Engineer: The target is the toxin of a bacterial type II toxin-antitoxin system, a member of the VapC family.

Target sequence: MIALLDTSALIWALETSPRLSATARAVIEDASNVILVSVVSAWEIEIKKALGRLAIPDNLEETIEAAGFVKRLVTFGDVRHLATLPRHHKDPFDRMLVAQAIGEGIPLISSDPQIARYRIQVIW

Starting binder, 64 residues: QNYTKPEFFAEVMRLMEEVKDPKSRKELKELVKEVLEEVEADENADLAKYVRILREFVRRAKAR

Folding the sequences together gives this model.
Amino acid sequence: MIALLDTSALIWALETSPRLSATARAVIEDASNVILVSVVSAWEIEIKKALGRLAIPDNLEETIEAAGFVKRLVTFGDVRHLATLPRHHKDPFDRMLVAQAIGEGIPLISSDPQIARYRIQVIW
Amino acid sequence: QNYTKPEFFAEVMRLMEEVKDPKSRKELKELVKEVLEEVEADENADLAKYVRILREFVRRAKAR
């Protein structure tokens, strides 16, 4: 399958955290799956690091690549799709991740119960 | 033949499920990664071209 990580799931995957669900871990660790990481998550992580709220090594991009994840940029097409989303979230990072997942028709790996309010497949 | 983004991704995921051999599945994953990077780099990418490339790989992998 092809799936998009939300930011929390990415952090927990990179930390090998027990907070990652068994289902999410199984999907992420399956070598045949393509696991996407949006630059939106990298942007959020860098903001949290700069604010002293997250301790992630400075080599984030290299770590994402070494984990076998595929990087995904933000396009103007993604931004246009964002404008059509129902306003269930206030977090702009989460809204962009949902827009990317909906626009591609792929599942989002997320523990956030607010994601269930959108018409997308959620893995957790 | 024209694909929407959701139709393209659905077809790619369907093709990924057709291959059962672990080695071929790993090779297909790497090819899918390359295809997705090229599609991302060109907003006007010919999605049907990439579907044909992936279908040919799957056809050959299943013939092994």

Everything said here about structure and binding is a model's prediction, plausible but not tested by experiment.

The first mutant carries two changes: phenylalanine 9 to methionine, and glutamate 43 to tryptophan. In the starting design, which is the first parent, Phe9 sits on helix 1 against the target's Ile2, Glu104 and Ile106. Glu43, in a loop, forms a salt bridge with the target's Arg80. What happens?

Analyst: The mutant ranks lower than the parent, so the starting design stays. Met9 keeps all three of the phenylalanine's neighbours, but Trp43 finds no lasting partner on the target, and the salt bridge is gone. That loss may explain the drop, though with two changes made together neither can be blamed alone.

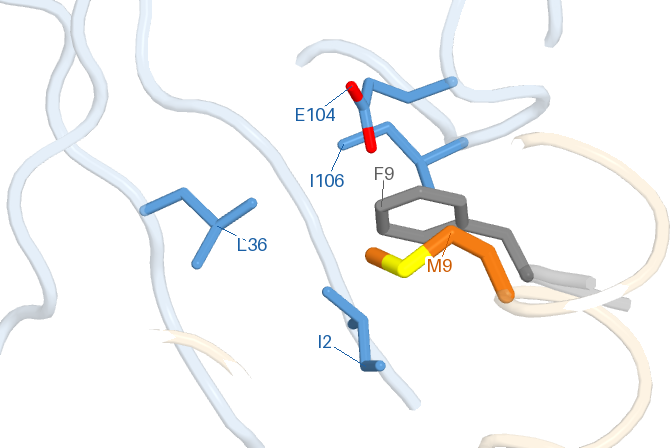
Phenylalanine 9 to methionine, with the old side chain gray, the new one orange, and the target's Ile2, Leu36, Glu104 and Ile106 blue. These views use one predicted model apiece and draw its polar contacts as dashes; the text follows the consensus of the predictions, so the two can differ.

Engineer: Next, phenylalanine 9 to lysine on its own. The parent's ring still rests on the target's Ile2, Glu104 and Ile106.

Analyst: Computed binding goes down by a large margin, and the parent is kept. The model no longer settles on a believable placement for the binder, so there are no new contacts to read. A likely reason is that a charged side chain is poorly suited to a spot lined by two isoleucines, even with the target's acidic Glu104 nearby.

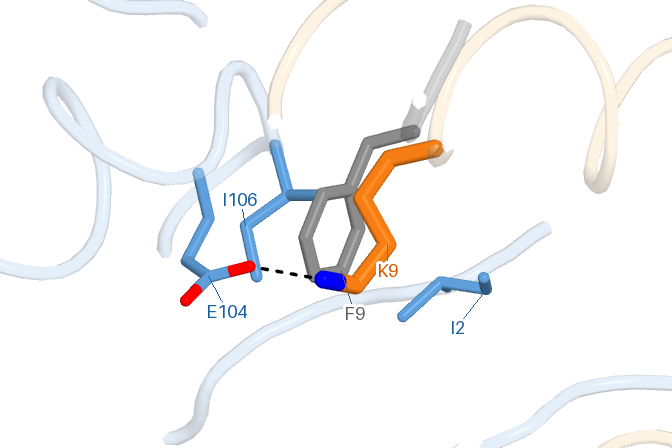
Phenylalanine 9 to lysine, shown with the target's Ile2, Glu104 and Ile106.

Engineer: Now lysine 5 to glutamine, near the start of helix 1. Lys5 only grazes the target's Gly103 and Glu104.

Analyst: This one is expected to be a weaker binder, and the parent stays. Gln5 makes equally light contact with Gly103 and Glu104 and also reaches the edge of Arg72, while the binder's Pro6 loses its contact with Glu104. Perhaps giving up a positive charge beside the target's Glu104 costs something, but contacts this faint are thin evidence.

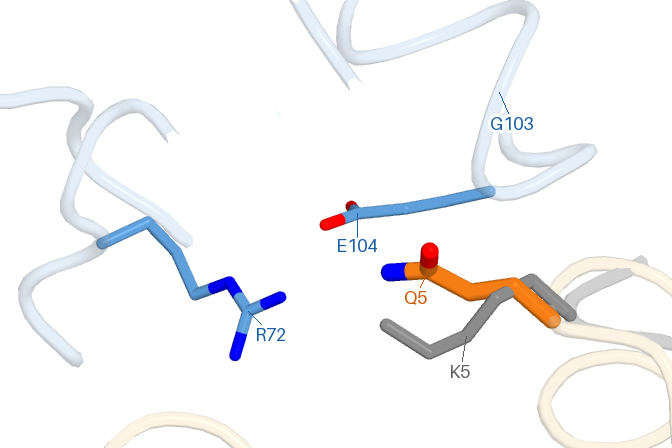
Lysine 5 to glutamine, shown with the target's Arg72, Gly103 and Glu104.

Engineer: Over to helix 2, with lysine 29 to glutamate. The parent's Lys29 hydrogen-bonds to the backbone of the target's Ala31 and Asn33 and lies against Ser32 and Asn33.

Analyst: The mutant ranks far lower, so nothing is carried forward. Again the predicted pose falls apart, and no contacts can be trusted. The change swaps a positive charge for a negative one where the lysine had been bonding to the target's backbone, and that reversal is the probable cause.

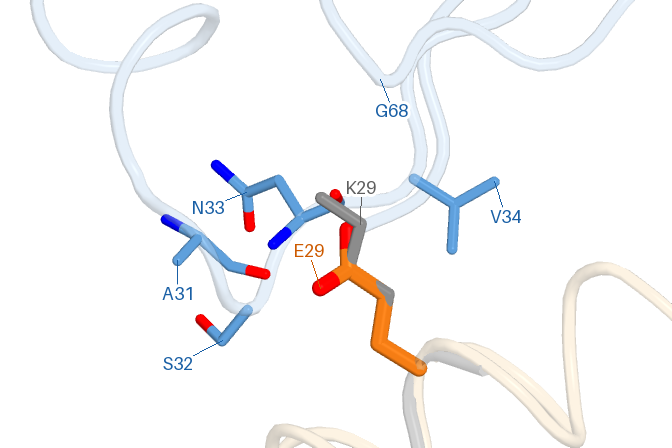
Lysine 29 to glutamate, with the mutant laid onto the earlier design's pose, beside the target's Ala31, Ser32, Asn33, Val34 and Gly68.

Engineer: Also on helix 2, lysine 26 to isoleucine. Lys26 has no lasting contact with the target.

Analyst: Computed binding goes up, and this mutant becomes the parent. Ile26 now nestles against the target's Ala31 and Ser32, and the binder's Met13 picks up the target's Ile106. It seems that a nonpolar side chain makes use of a patch the lysine left untouched.

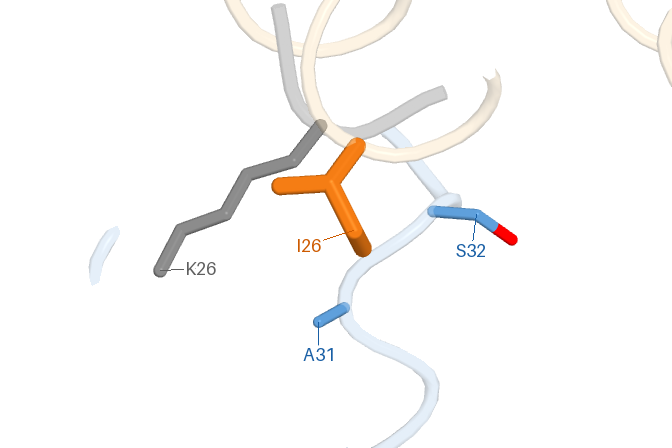
Lysine 26 to isoleucine, shown with the target's Ala31 and Ser32.

Engineer: With Ile26 in place, take lysine 29 to serine. In this parent, Lys29 hydrogen-bonds to the backbone of the target's Ala31 and touches Ser32.

Analyst: It is expected to be a much weaker binder, and the parent holds. The model cannot place the mutant with confidence. Serine is shorter and uncharged, so it may not replace what the lysine provides here, but without a reliable pose that remains a guess.

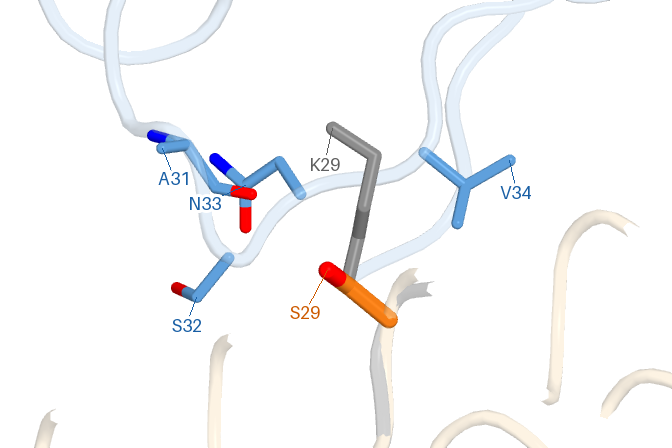
Lysine 29 to serine, with the mutant laid onto the earlier design's pose, beside the target's Ala31, Ser32, Asn33 and Val34.

Engineer: The next mutant pairs lysine 5 to alanine with glutamate 37 to arginine. Lys5 skims the target's Gly103 and Glu104; Glu37, on helix 2, lightly meets Val70.

Analyst: The two designs rank about level, so the parent is retained. Ala5 keeps the same faint contacts, while Arg37 has no steady one. Around them, the binder's Lys29 and Lys33 both reach the target's Val34, and Lys33 hydrogen-bonds to the backbone of Gly68, but Met13 lets go of Ile106. These gains and losses may roughly cancel.

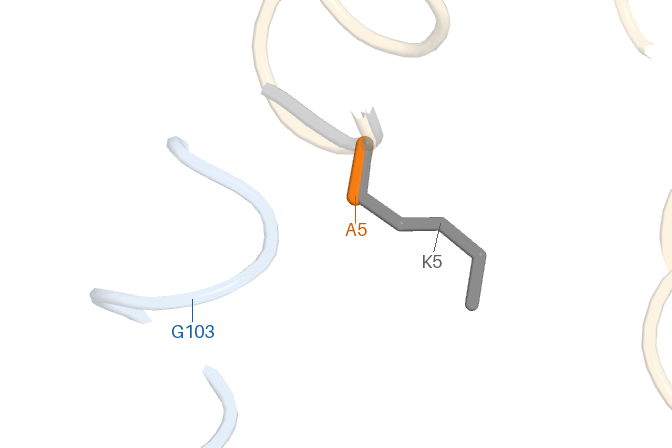
Lysine 5 to alanine, shown with the target's Gly103.

Engineer: Another pair: phenylalanine 9 to leucine and glutamate 37 to serine. Phe9 covers the target's Ile2, Glu104 and Ile106, and Glu37 just meets Val70.

Analyst: This mutant ranks far lower, and the parent stays. Leu9 holds on to Glu104 and Ile106 but loses Ile2, and Ser37 still brushes Val70. Elsewhere there are apparent gains: the binder's Lys5 forms a salt bridge with Glu104, and Lys33 reaches Val34 and the backbone of Gly68. Leucine's smaller, non-aromatic side chain may fill the site less well, but the contacts don't account for so large a fall, and the two changes can't be separated.

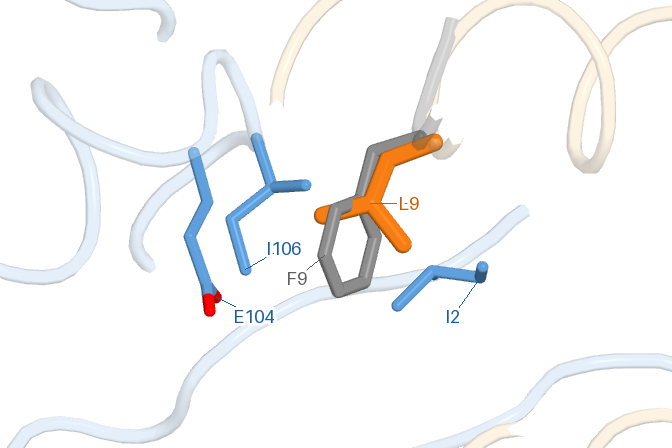
Phenylalanine 9 to leucine, shown with the target's Ile2, Glu104 and Ile106.

Engineer: Now methionine 13 to asparagine together with glutamate 40 to leucine. Met13, on helix 1, touches the target's Met1, Ile2 and Ile106. Glu40, on helix 2, lies along Arg72 and Leu73 and hydrogen-bonds to the backbone of Leu73.

Analyst: Computed binding is essentially unchanged, so the parent is kept. Asn13 trades its nonpolar contacts for a hydrogen bond to the backbone of the target's Ile2. Leu40 drops Leu73 and meets the target's Leu36 along with Arg72. The binder's own Leu36 gains Ile2, and Glu43 gains Thr75. One change may be offsetting the other, but the pair can't show it.

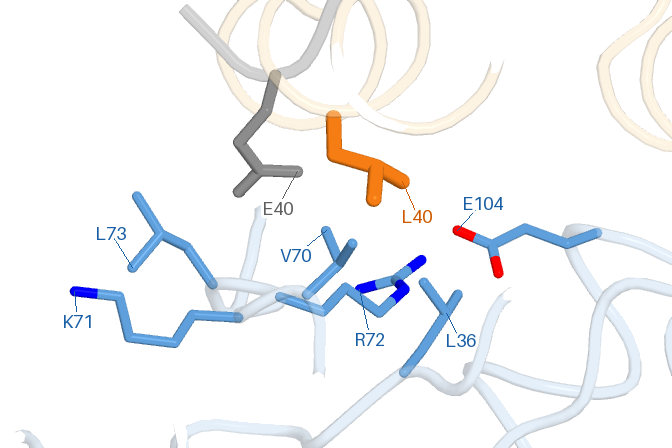
Glutamate 40 to leucine, shown with the target's Leu36, Val70, Lys71, Arg72, Leu73 and Glu104.

Engineer: Lysine 29 to serine returns, this time with glutamate 37 to arginine. The parent's Lys29 still bonds to the backbone of the target's Ala31 and touches Ser32, and Glu37 has its slight contact with Val70.

Analyst: The combination ranks higher and becomes the parent, now with Ile26, Ser29 and Arg37. Ser29 keeps both the backbone hydrogen bond to Ala31 and the contact with Ser32. Arg37 meets Val70 as lightly as the glutamate did. The binder's Lys33 gains Val34 and a hydrogen bond to the backbone of Gly68, while Arg25 loses its hydrogen bond to Ser32. Serine alone fared badly, so its acceptance here seems to depend on arginine 37; the contacts don't show how.

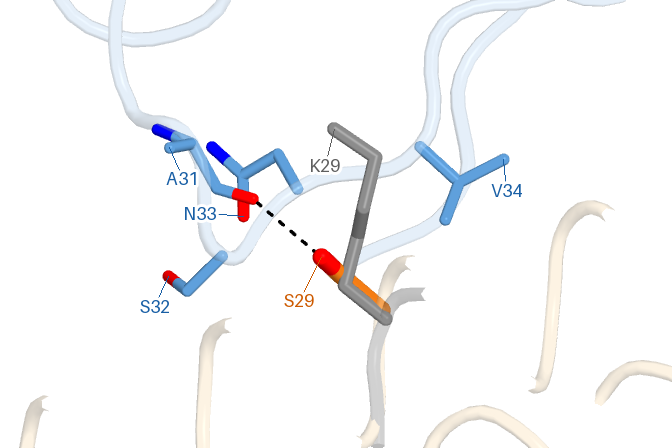
Lysine 29 to serine, shown with the target's Ala31, Ser32, Asn33 and Val34.

Engineer: On that parent, methionine 13 to phenylalanine comes with glutamate 40 to glutamine. Met13 touches the target's Met1, Ile2 and Ile106; Glu40 touches Arg72 and Leu73 and bonds to the backbone of Leu73.

Analyst: It is expected to be a weaker binder, so the parent stands. Phe13 keeps only Met1. Gln40 hydrogen-bonds to the backbone of both Lys71 and Leu73 and still touches Arg72, and the binder's Leu36 gains Ile2. The bulkier, stiffer ring at 13 may fit less well than methionine, although the change at 40 could also contribute.

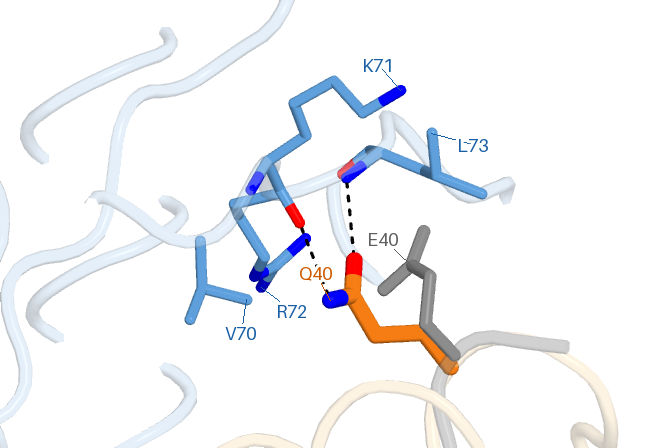
Glutamate 40 to glutamine, shown with the target's Val70, Lys71, Arg72 and Leu73.

Engineer: Then glutamate 40 to phenylalanine, alone. The parent's Glu40 has the same contacts with the target's Arg72 and Leu73.

Analyst: Computed binding goes up, and Phe40 joins the parent. The ring gives up Leu73 and its backbone hydrogen bond, and lies instead over the target's Leu36, Val70 and Arg72. The binder's Leu36 gains Ile2, and Glu43 gains Thr75. A large nonpolar side chain probably suits the leucine and valine here better than a charged one does.

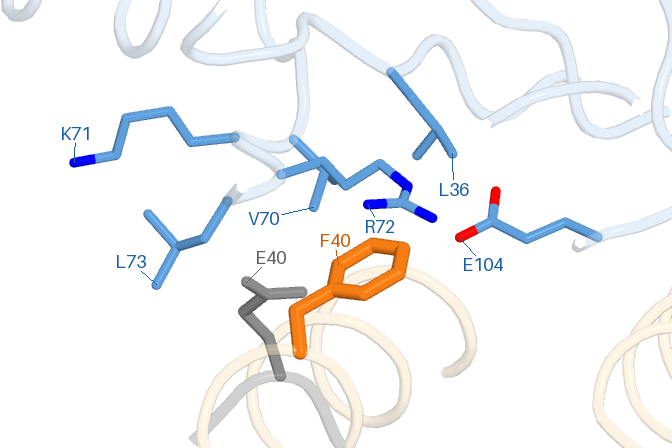
Glutamate 40 to phenylalanine, shown with the target's Leu36, Val70, Lys71, Arg72, Leu73 and Glu104.

Engineer: Two changes on helix 1 follow: proline 6 to lysine and methionine 16 to arginine. Pro6 has slight contact with the target's Gly103 and Glu104, while Met16 sits against Met1 and Ile2.

Analyst: The mutant ranks far lower, and the parent is unchanged. Lys6 settles against Glu104 and Gly105, and Arg16 hydrogen-bonds to the backbone of Ser32, as does Ser29. But Met16's contacts with Met1 and Ile2 disappear, Met13 loses Met1 and Ile106, and Arg25 loses Ser32. Putting a charge where a nonpolar side chain met nonpolar neighbours is a plausible cause, though the lysine at 6 can't be ruled out.

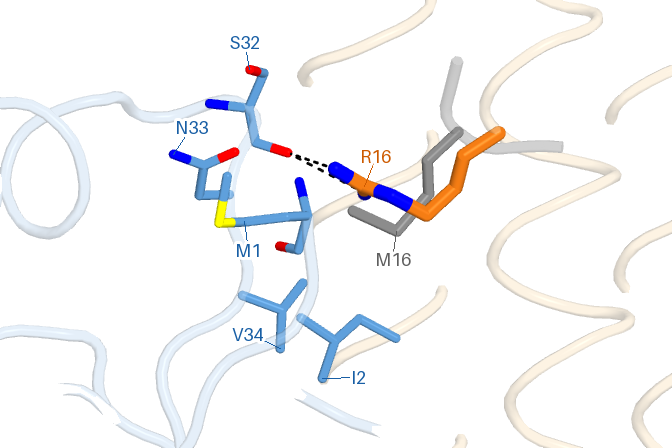
Methionine 16 to arginine, shown with the target's Met1, Ile2, Ser32, Asn33 and Val34.

Engineer: Glutamate 17 to glutamine is next. Glu17, on helix 1, makes only marginal contact with the target's Met1.

Analyst: There is no real difference in rank, so the parent remains. Gln17 touches Met1 just as lightly, and the binder's Arg25 gains a hydrogen bond to Ser32. A residue at the margin of the interface probably has little influence, whether charged or neutral.

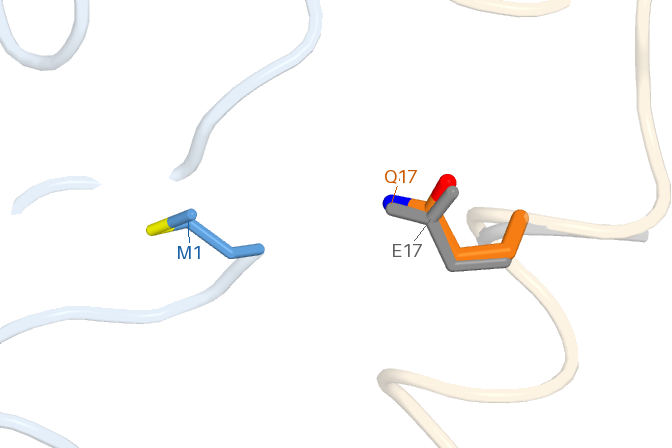
Glutamate 17 to glutamine, shown with the target's Met1.

Engineer: Back to position 9, with phenylalanine 9 to tryptophan. Phe9 contacts the target's Ile2, Glu104 and Ile106.

Analyst: Computed binding goes down, and the parent keeps its phenylalanine. Trp9 retains all three contacts and adds the target's Leu36. Its neighbours pay, however: Met13 loses Met1, Arg25 loses Ser32, and the binder's Leu36 loses Ile2. The larger side chain may be crowding out contacts around it.

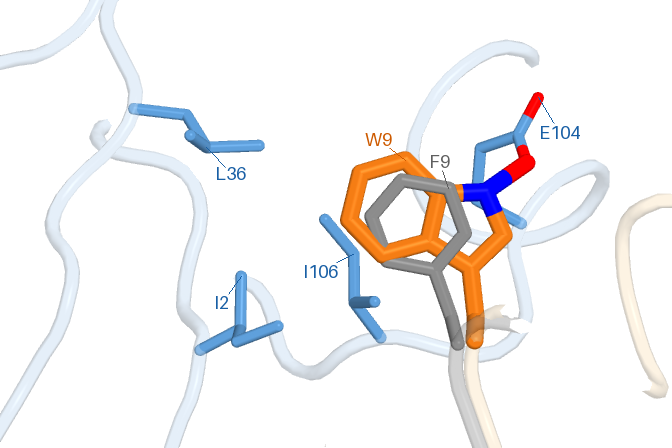
Phenylalanine 9 to tryptophan, shown with the target's Ile2, Leu36, Glu104 and Ile106.

Engineer: On helix 2, arginine 25 to lysine. Arg25 lies against the target's Ser32.

Analyst: The mutant ranks level with the parent, which is kept. Lys25 makes the same contact with Ser32. Both side chains are long and positively charged, which fits the lack of effect.

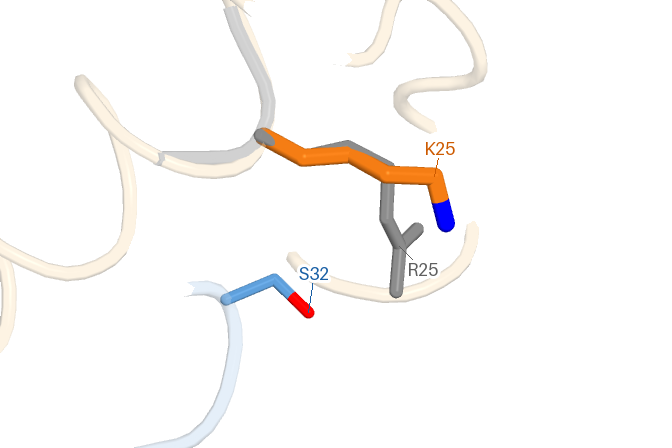
Arginine 25 to lysine, shown with the target's Ser32.

Engineer: Phenylalanine 9 to aspartate, then, replacing the ring that covers the target's Ile2, Glu104 and Ile106.

Analyst: It is expected to be a far weaker binder, so the parent stays. Asp9 brings a negative charge close to the target's Glu104, which is also negative. The binder's Met13 loses Met1, Leu36 loses Ile2, and Glu43 loses Thr75. Repulsion between like charges, plus the loss of a nonpolar side chain, likely explains it.

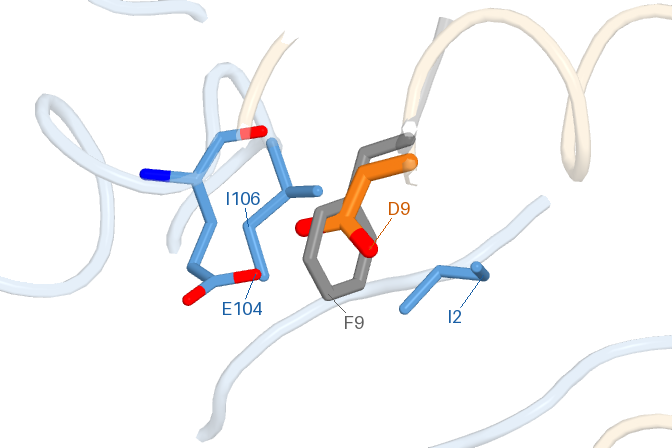
Phenylalanine 9 to aspartate, shown with the target's Ile2, Glu104 and Ile106.

Engineer: And phenylalanine 9 to tyrosine, against those same three target residues?

Analyst: The rank barely moves, and the parent is retained. Tyr9 preserves every contact and adds a hydrogen bond to Glu104. Pro6 also gains Glu104, but Met13 loses Ile106. Tyrosine keeps the aromatic ring, which may be why it is tolerated; the extra hydrogen bond brings no clear predicted benefit.

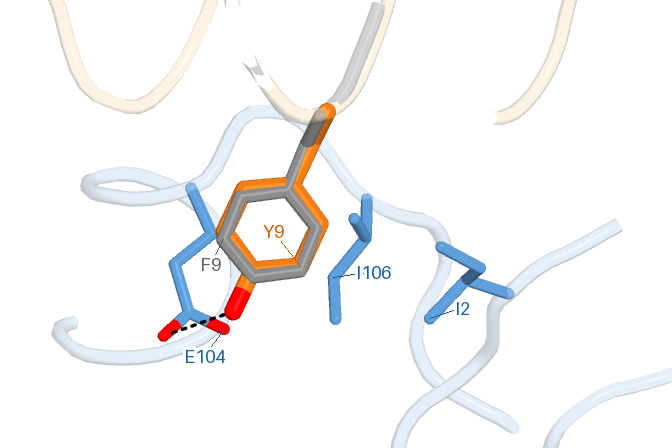
Phenylalanine 9 to tyrosine, shown with the target's Ile2, Glu104 and Ile106.

Engineer: Which design is the overall best?

Analyst: The parent that now stands, with isoleucine 26, serine 29, arginine 37 and phenylalanine 40. It ranks far higher than the starting design, and its interface is predicted with confidence.

Final design: QNYTKPEFFAEVMRLMEEVKDPKSRIELSELVKEVLREVFADENADLAKYVRILREFVRRAKAR

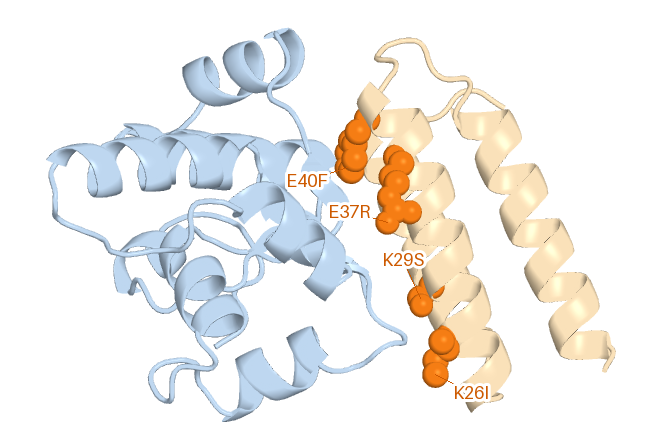
The whole final complex, target pale blue and binder pale orange, with the side chains that differ from the start as orange spheres.

Engineer: So what does this target want from a binder?

Analyst: The predictions favor a nonpolar helix 1 face over the target's Met1, Ile2 and Ile106. Position 9 is the best tested: phenylalanine or tyrosine serves equally well, tryptophan is worse, and lysine or aspartate is severely harmful. Methionine and leucine did poorly too, but each came with a second change. Methionine looks sensible at 13 and 16, though every test there was also paired.

On helix 2, the predictions favor isoleucine at 26, against Ala31 and Ser32, and phenylalanine at 40, over Leu36, Val70 and Arg72. Position 25 accepts either arginine or lysine. Position 29 needs a side chain that can bond to the backbone of Ala31: glutamate is to be avoided, and serine is favored only alongside arginine 37. The binder's Val12, Val32, Lys33 and Leu36 also contact the target in the final model but were never varied, so keeping them is the cautious choice.

Above all, avoid placing a charge among the nonpolar contacts of helix 1, and don't count on an added hydrogen bond to make up for lost nonpolar contact.